# Designing a minibinder against the bacterial plasmid stabilization protein

Target, the plasmid stabilization protein: MKYVLHPDAAEEHRRQVTYYEAKQPGLGKRYHAEFRKSVHDACDKLVQYQIVYPPNIRRITFKIFKFDLIYREVDGVIQVLAVANHSRRPGYWLQRL

Starting minibinder: NIYFMLEDEETGRTYIVEVLRVERLGPDRRRIEVRLTSLGGESFVRTVEVRLGVPPDATEFQFARALLDSEELFEKALAEARAHAQ

Modelled complex:
């Protein structure tokens, strides 16, 4: 399955990559690798992840970085709604629908 | 607008691609204007022409799926990214 990003999720992710790379060379690349893994898992659908907002909004929690991939499937395409820092207000991405 | 990732496996560079405009040139031909933004924040705009068959009643996400399935779109966007990086 293929995926797209909500515009705000794309900018959010880019800013987060830049933030981590500025803290330490290579750290942004590691953060991006966790994003890629989580999106791949969402697209491959071997595991059904927890619904966090009905009917179809799910999350995958990153292993090392304190983020969740927030996504849904619409018409056979995964849409990434957020790459949500755990410190953000739960559900802030609902306005992205 | 449709946003997707373009990964250049040869260089390790990643771009966020925004589809700005799609112009119909014929039944199966489209001119597609894209903005490519590197994860480091550099951004540039390019236009490519591709063969793309899309049903006239496609939903927004069905249209996105057709774009994402286009090997030609990815190949041409990647060529533009590589040319820009030189």
């Amino acid at each position: 399955m293929k995926y797209v990003l909500h515009p705000d999720a794309a900018e959010e992710h880019r800013r987060q990559v830049t933030y981590y790379e500025a803290k330490q060379p290579g750290l942004g690349k590691r953060y991006h690798a966790e994003f890629r893994k989580s999106v791949h898992d969402a697209c491959d659908k071997l595991v059904q992840y927890q619904i966090v907002y009905p009917p179809n909004i799910r999350r995958i929690t990153f292993k090392i970085f304190k983020f969740d991939l927030i996504y849904r499937e619409v018409d056979g395409v995964i849409q990434v709604l957020a790459v949500a820092n755990h410190s953000r207000r739960p559900g802030y991405w609902l306005q992205r629908l | 607008n449709i946003y997707f990732m373009l990964e250049d496996e040869e260089t390790g560079r990643t771009y966020i691609v925004e589809v700005l405009r799609v112009e119909r040139l014929g039944p199966d031909r489209r001119r597609i204007e894209v903005r490519l933004t590197s994860l480091g924040g550099e951004s540039f705009v390019r236009t490519v022409e591709v063969r793309l068959g899309v049903p006239p009643d496609a939903t927004e996400f069905q249209f996105a799926r057709a774009l994402l399935d286009s090997e030609e779109l990815f190949e041409k966007a990647l060529a533009e990214a590589r040319a820009h990086a030189q």

All structures and binding effects described here were computed; nothing was measured in the laboratory.

## Trial 1: Y3F and F61I

The first template, meaning the best design so far, was the starting minibinder. Y3 sits on the binder's first strand, where its backbone hydrogen-bonded with the backbone of the target's L5 and its side chain lay against the target's L5, P7 and A10. F61, on the first helix, covered the target's V74, D75, V77 and Q79. The mutations were Y3F and F61I.

Predicted affinity fell far below the template's, so neither mutation was kept. F3 reproduced every contact of Y3, while I61 held only V74 and V77. The likeliest reason is that isoleucine, smaller and not aromatic, covers less of this patch, though the pairing leaves the blame unproven.

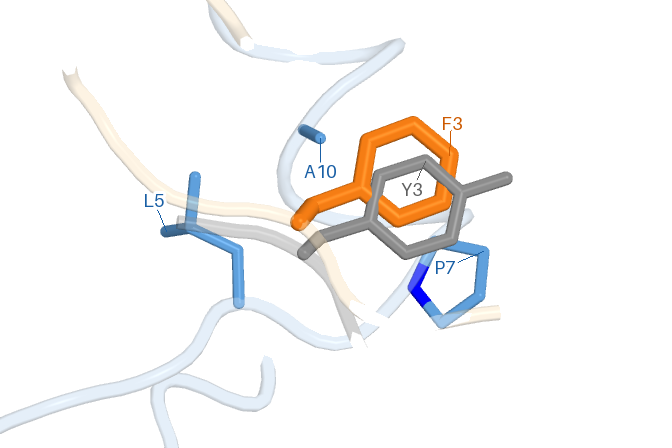
Close-up of Y3F near the target's L5, P7 and A10, with the old side chain in gray, the new one in orange and the target's residues in blue. Throughout, dashed lines are the polar contacts of just the one model drawn; a bond that most other predictions lack is treated as absent in the text.

## Trial 2: E7D and L36F

E7, on the first strand, formed a salt bridge with the target's R36 and a hydrogen bond to its H32. L36, on the third strand, had no lasting contact with the target. The mutations were E7D and L36F.

The pair was modelled as a weaker binder than the template, which stayed in place. D7 kept the salt bridge and the hydrogen bond, and F36 still met nothing on the target. The contacts therefore do not explain the drop.

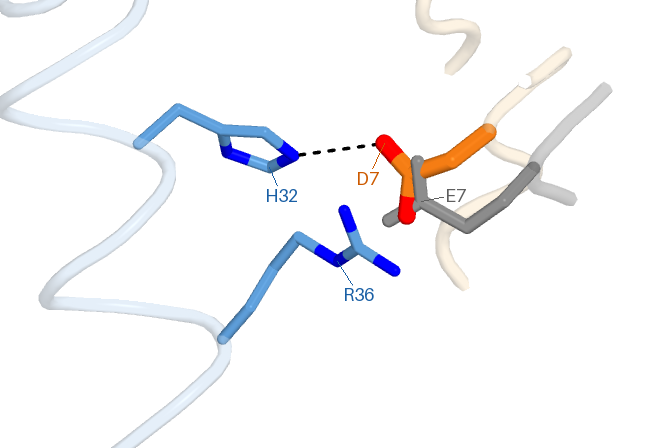
Close-up of E7D with the target's H32 and R36.

## Trial 3: Y3V and L39I

Y3 came up again, this time as Y3V. It was joined by L39I, in a loop where L39 touched the target's V17 and H32 and its backbone hydrogen-bonded to T18.

Together, these mutations were predicted to make binding much weaker, and the template did not change. V3 kept the backbone pairing with L5 but no longer reached A10. I39 kept its side-chain contacts yet lost the backbone bond to T18. Leucine and isoleucine differ only in where they branch, so a small shift of the loop may be involved; the pair cannot show which mutation mattered more.

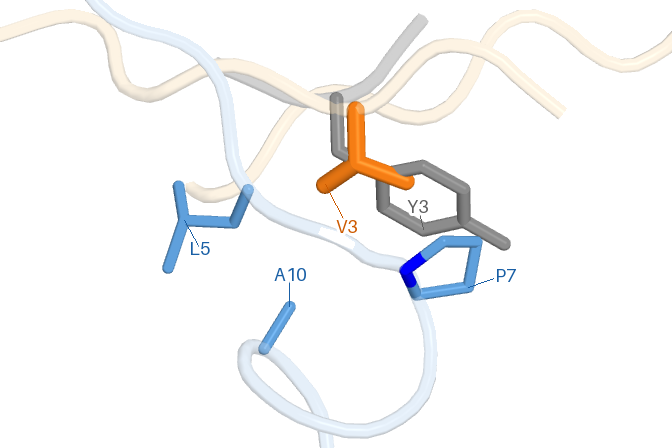
Close-up of Y3V with the target's L5, P7 and A10.

## Trial 4: F4M and F61L

F4, on the first strand, only grazed the target's Y3 and L5. F61 still covered V74, D75, V77 and Q79. The mutations were F4M and F61L.

Expected binding went down by a wide margin, and both were dropped. M4 made the same kind of glancing contact as F4, now including the target's V4, but L61 was left with a light touch on V77. The probable cause is the loss of the broad aromatic ring at 61.

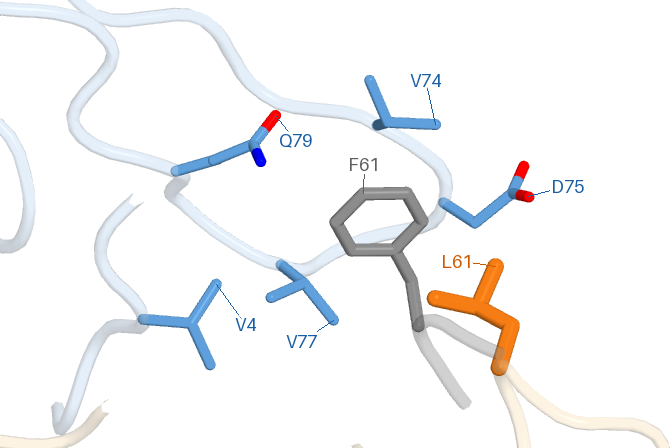
Close-up of F61L with the target's V4, V74, D75, V77 and Q79.

## Trial 5: E9H and A64M

E9, in a loop, formed a salt bridge with the target's R36. A64, on the first helix, brushed the target's V4. The mutations were E9H and A64M.

For binding to the target, the pair was predicted to be strongly detrimental, so the template stood. H9 merely skimmed R36. M64 gained contacts with V4 and V77, but M5 lost the target's Y3, T59 lost its hydrogen bond to D75, and F61 lost Q79. Replacing a negative charge opposite an arginine probably contributed.

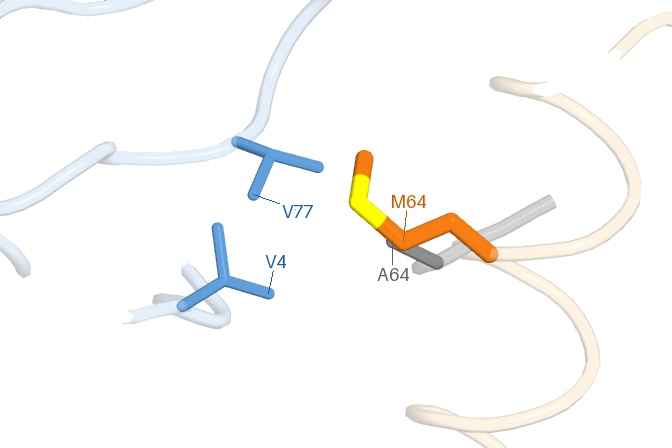
Close-up of A64M with the target's V4 and V77.

## Trial 6: E9K and I16R

E9 was changed again, to lysine. I16, on the second strand, rested against the target's A10 and R14, and it became arginine. The mutations were E9K and I16R.

Predicted affinity was greatly diminished relative to the template, which was retained. The model did not settle on a trustworthy placement for this variant, so its contacts cannot be read. Both new residues are positively charged and were introduced opposite target arginines, so repulsion is a reasonable inference.

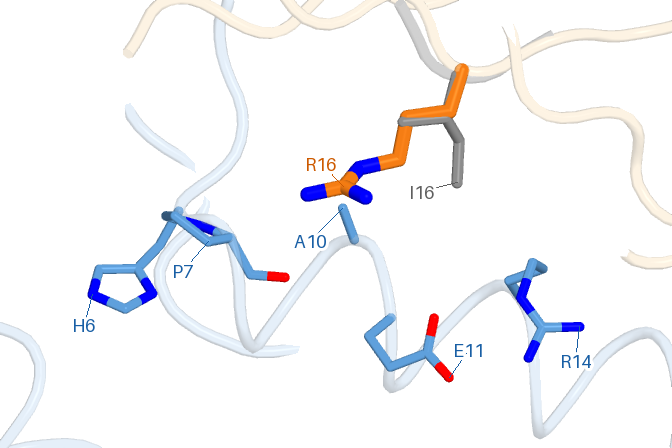
Close-up of I16R, laid onto the earlier design's pose, with the target's H6, P7, A10, E11 and R14.

## Trial 7: D57G and D69E

D57, in a loop, had no steady contact with the target. D69, on the first helix, grazed the target's K2. The mutations were D57G and D69E.

This pair was modelled as a stronger binder than the template, and both mutations were carried forward. E69 now made firm contact with K2, and the neighboring Q62 picked up D75. Glutamate keeps the negative charge but is longer, which plausibly helps it reach the lysine. G57 still touched nothing, so its share of the gain is unknown.

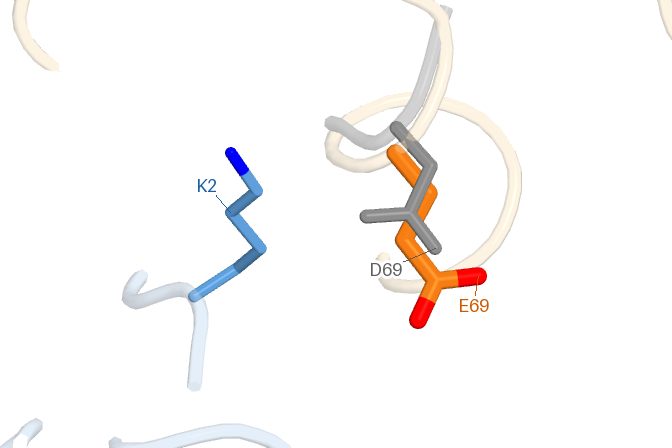
Close-up of D69E with the target's K2.

## Trial 8: Y3V and G40S

In the new template, Y3 still paired with the target's L5 through its backbone and lay against L5 and P7. G40, in a loop, skimmed the target's R14 and T18. The mutations were Y3V and G40S.

The two together were predicted to make binding stronger, and they joined D57G and D69E in the template. V3 kept all of Y3's contacts, and S40 grazed the same two residues as G40. The contacts do not account for the gain. One possibility is that valine, which favors strands, suits position 3.

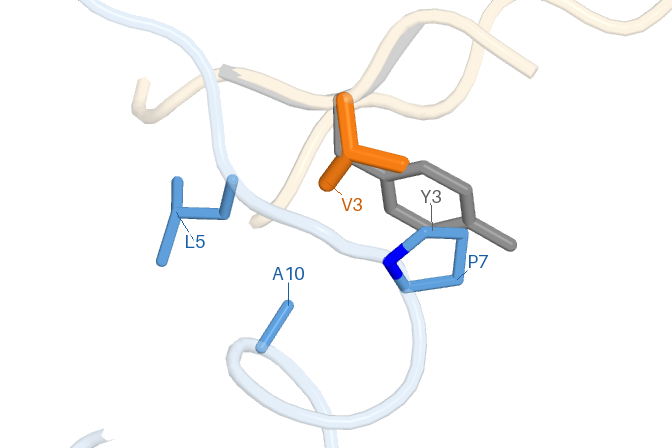
Close-up of Y3V with the target's L5, P7 and A10.

## Trial 9: I16F and F61Y

I16 still lay against the target's A10 and R14, and F61 against V74, D75 and Q79. The mutations were I16F and F61Y.

What happened to expected binding was a plain decline, and the template was unchanged. F16 reached more of the target, adding L5 and H13, and Y61 gained hydrogen bonds to R72 and Q79. Meanwhile M5 lost its contacts with the target's Y3, L5 and F35. The larger side chain at 16 may have disturbed neighboring packing, at a cost the new contacts did not repay.

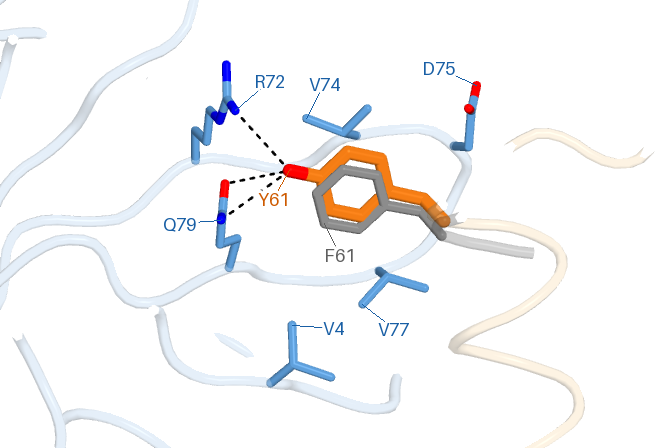
Close-up of F61Y with the target's V4, R72, V74, D75, V77 and Q79.

## Trial 10: E7Y and A64W

E7 held the target's R36 by a salt bridge and H32 by a hydrogen bond, while A64 grazed V4. The mutations were E7Y and A64W.

The pair was predicted to be severely detrimental to binding and was set aside. Y7 still lay against R36 but lost both polar interactions, and W64 found no steady contact. E9's salt bridge to R36 and T59's hydrogen bond to D75 also disappeared. Tyrosine carries no charge to balance the arginine, a likely part of the problem.

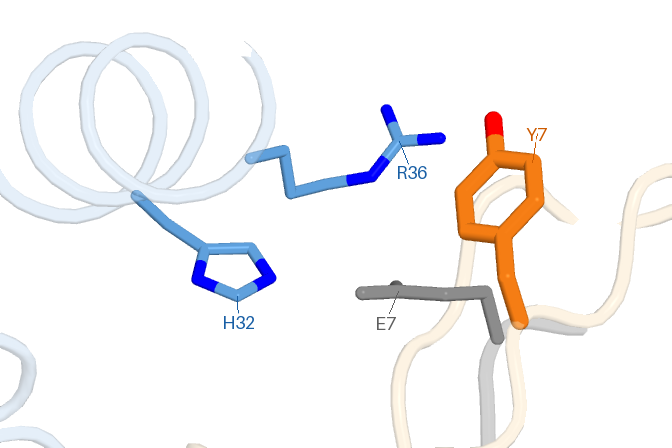
Close-up of E7Y with the target's H32 and R36.

## Trial 11: M5R and F61Q

M5, on the first strand, nestled against the target's Y3, L5 and F35. F61 covered V74, D75 and Q79. The mutations were M5R and F61Q.

Predicted affinity dropped steeply from the template's, and neither mutation was kept. No reliable arrangement emerged from the model, so new contacts cannot be described. Both mutations put polar groups where greasy ones had been, which probably weakened the packing.

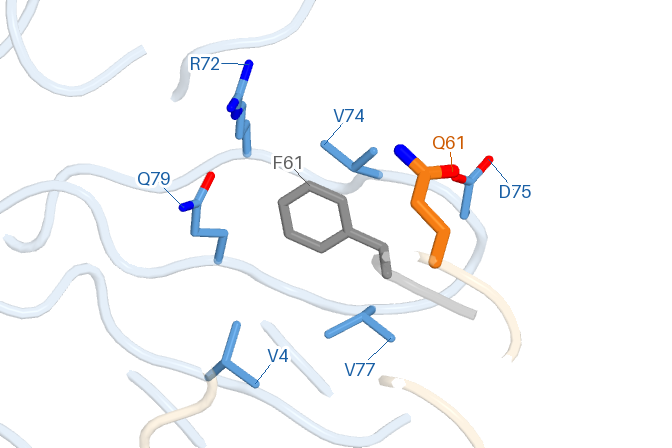
Close-up of F61Q, laid onto the earlier design's pose, with the target's V4, R72, V74, D75, V77 and Q79.

## Trial 12: Q62N and L68W

Q62, on the first helix, touched the target's D75. L68, farther along that helix, touched K2 and V4. The mutations were Q62N and L68W.

The variant was modelled as a far weaker binder, leaving the template as it was. N62 only skimmed D75, W68 kept K2 but lost V4, and E69 lost K2. Tryptophan may simply be too bulky for the space leucine had filled.

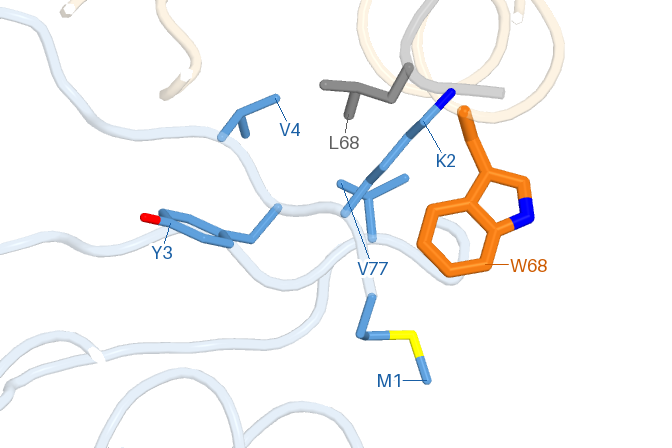
Close-up of L68W with the target's M1, K2, Y3, V4 and V77.

## Trial 13: N1G and V3L

N1, at the start of the chain, grazed the target's P7. V3 paired with L5 through its backbone and touched L5 and P7. The mutations were N1G and V3L.

Together they were predicted to make binding much weaker, and V3 stayed in the template. L3 reproduced V3's contacts, while G1 lost its light touch. Elsewhere F61 gained V77 and I16 lost R14. These small changes do not explain so large a fall.

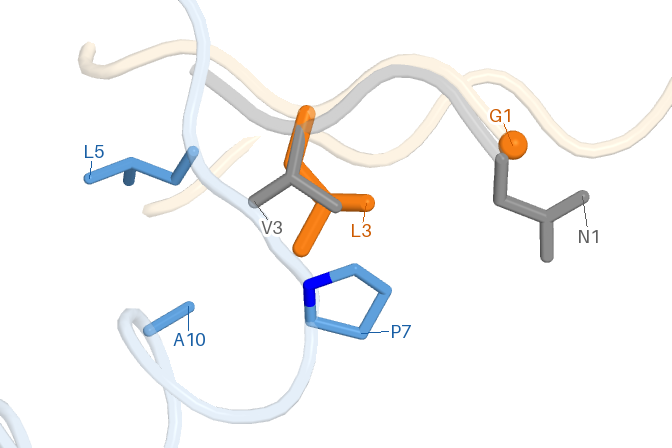
Close-up of V3L and N1G with the target's L5, P7 and A10.

## Trial 14: M5V and E69Q

M5 touched the target's Y3, L5 and F35, and E69 touched K2. The mutations were M5V and E69Q.

Expected binding went down, and the template was kept. V5 held on to Y3 alone, and Q69 had no steady contact. The shorter valine and the uncharged glutamine could each have contributed.

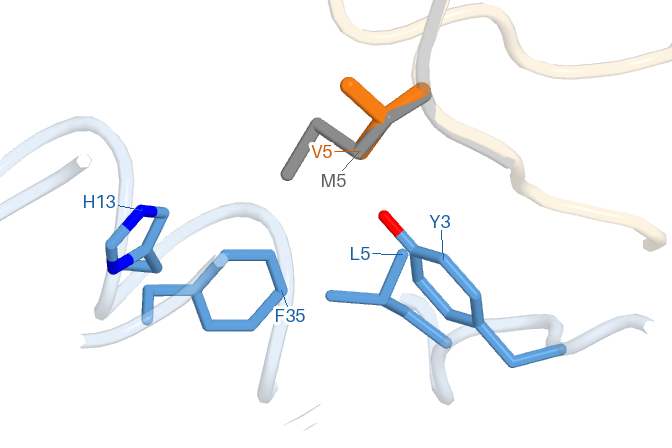
Close-up of M5V with the target's Y3, L5, H13 and F35.

## Trial 15: E7Y and Q62R

E7 again offered its salt bridge to R36 and hydrogen bond to H32, and Q62 its contact with D75. The mutations were E7Y and Q62R.

For binding to the target, this combination was predicted to be highly detrimental, so it was not adopted. The computed placement was too uncertain to interpret. Loss of the negative charge facing R36 is a plausible factor, as it was when E7Y was paired with A64W.

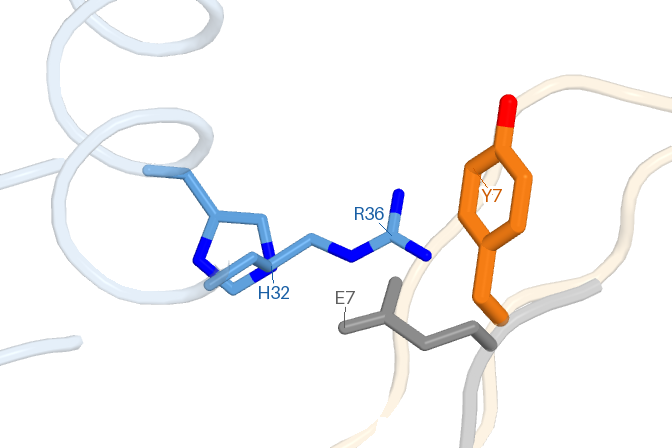
Close-up of E7Y, laid onto the earlier design's pose, with the target's H32 and R36.

## Trial 16: L39A and E69Q

L39 now touched the target's R14, V17 and H32, with its backbone hydrogen-bonded to T18. E69 touched K2. The mutations were L39A and E69Q.

Predicted affinity was much reduced from the template's, and both mutations were discarded. The model gave no dependable pose. Alanine is much smaller than leucine and probably left part of the contact unfilled.

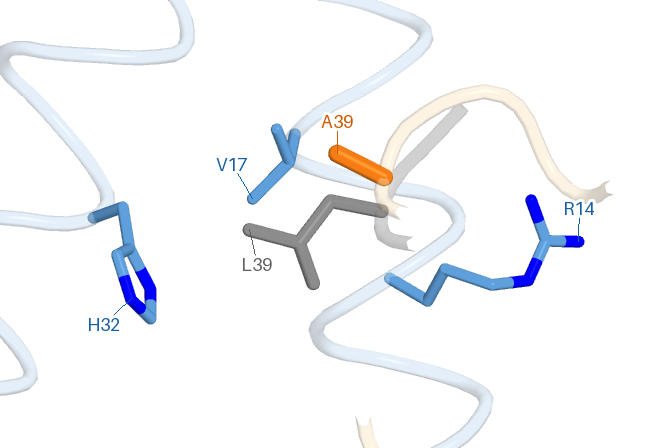
Close-up of L39A, laid onto the earlier design's pose, with the target's R14, V17 and H32.

## Trial 17: E9L and L39F

E9 formed its salt bridge with R36, and L39 sat against R14, V17 and H32. The mutations were E9L and L39F.

The pair was modelled as a far weaker binder than the template, which remained. F39 kept V17, H32 and the backbone bond to T18 but lost R14. L9 had no steady contact, and E7 and T14 both lost their hydrogen bonds to H32. Leucine cannot replace glutamate's charge beside R36, a likely contributor.

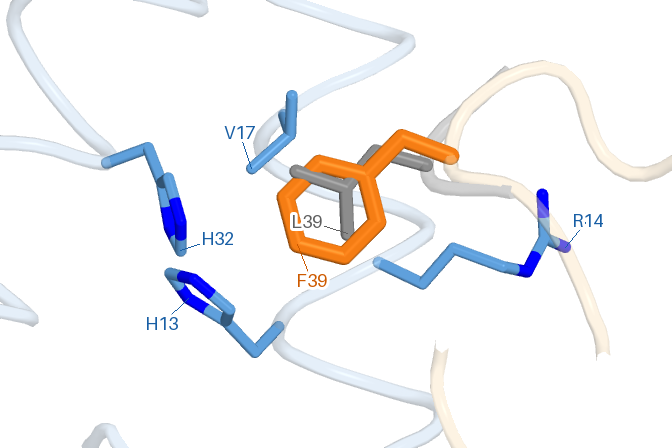
Close-up of L39F with the target's H13, R14, V17 and H32.

## Trial 18: S40D and R65M

S40 grazed the target's R14 and T18. R65, on the first helix, lay against V77. The mutations were S40D and R65M.

Together they were predicted to make binding much weaker, and neither was kept. M65 still touched V77, but D40 had no steady contact. M5 lost Y3, E9 lost its salt bridge with R36, and T14 lost its hydrogen bond to H32. Why these distant contacts went is unclear from the structures.

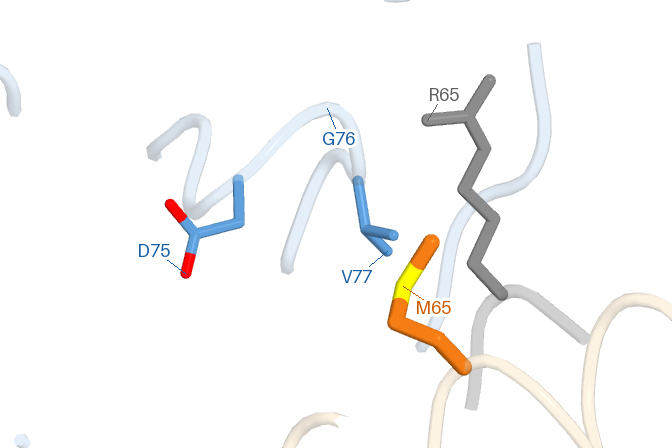
Close-up of R65M with the target's D75, G76 and V77.

## Trial 19: E9L and G41H

E9 still bridged to R36, and G41, on the fourth strand, skimmed R14. The mutations were E9L and G41H.

Expected binding went down sharply, and the template held. H41 gained hydrogen bonds and close contact with R14 and T18. Against that, L9 lost the salt bridge, E7 lost its hydrogen bond to H32, and L39 lost its backbone bond to T18. Local gains at 41 evidently did not make up for the losses, of which the missing charge at 9 is a likely part.

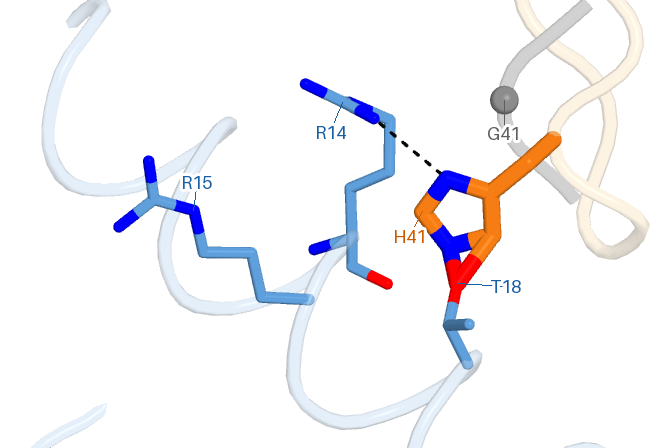
Close-up of G41H with the target's R14, R15 and T18.

## The best design

The best design was the one reached with Y3V and G40S, which also carries D57G and D69E. Its predicted binding is far stronger than the starting minibinder's, and its modelled interface is confident.

Final minibinder: NIVFMLEDEETGRTYIVEVLRVERLGPDRRRIEVRLTSLSGESFVRTVEVRLGVPPGATEFQFARALLESEELFEKALAEARAHAQ

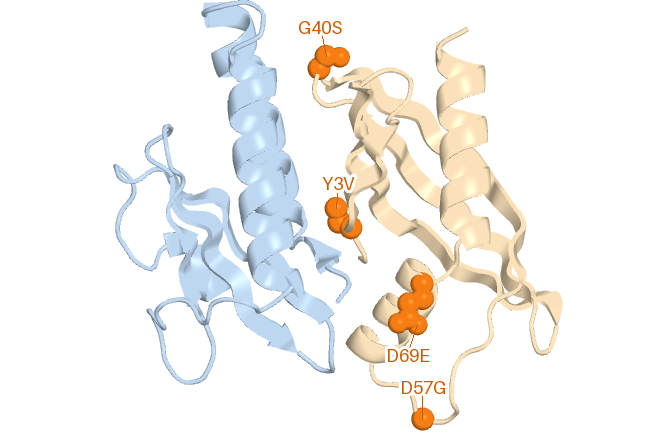
The whole final complex, with the target in pale blue, the binder in pale orange and the side chains that differ from the start shown as orange spheres.

## What this target wants from a binder

Because every trial changed two residues at once, these lessons are what the predictions favor, not isolated effects.

Near the target's R36 and H32, they favor glutamate at positions 7 and 9. Every replacement tried at 9 (histidine, lysine, leucine) came with a large predicted loss, whatever its partner. At 7, tyrosine did so twice; aspartate kept the contacts but still came with a loss.

Position 61 calls for phenylalanine against V74, D75 and Q79. Isoleucine, leucine and glutamine accompanied large losses, and tyrosine a smaller one despite its new hydrogen bonds.

The greasy contacts at 5, 16, 39 and 68 were best left as methionine, isoleucine, leucine and leucine. Charged, smaller and bulkier substitutes all appeared in weaker variants, as did isoleucine at 39.

Position 3 pairs with L5 through its backbone, whichever side chain was there. Valine belongs to the best design, though it also appeared in a losing pair with L39I, so its value may depend on its surroundings.

At 69, facing K2, glutamate is favored: it arrived with a gain, and glutamine accompanied losses twice. Glutamine at 62, beside D75, also seems worth keeping. Serine at 40 and glycine at 57 came with gains that their contacts do not explain.

Above all, the predictions advise against removing negative charge near R36, shrinking the aromatic at 61, or trading established contacts for new ones nearby.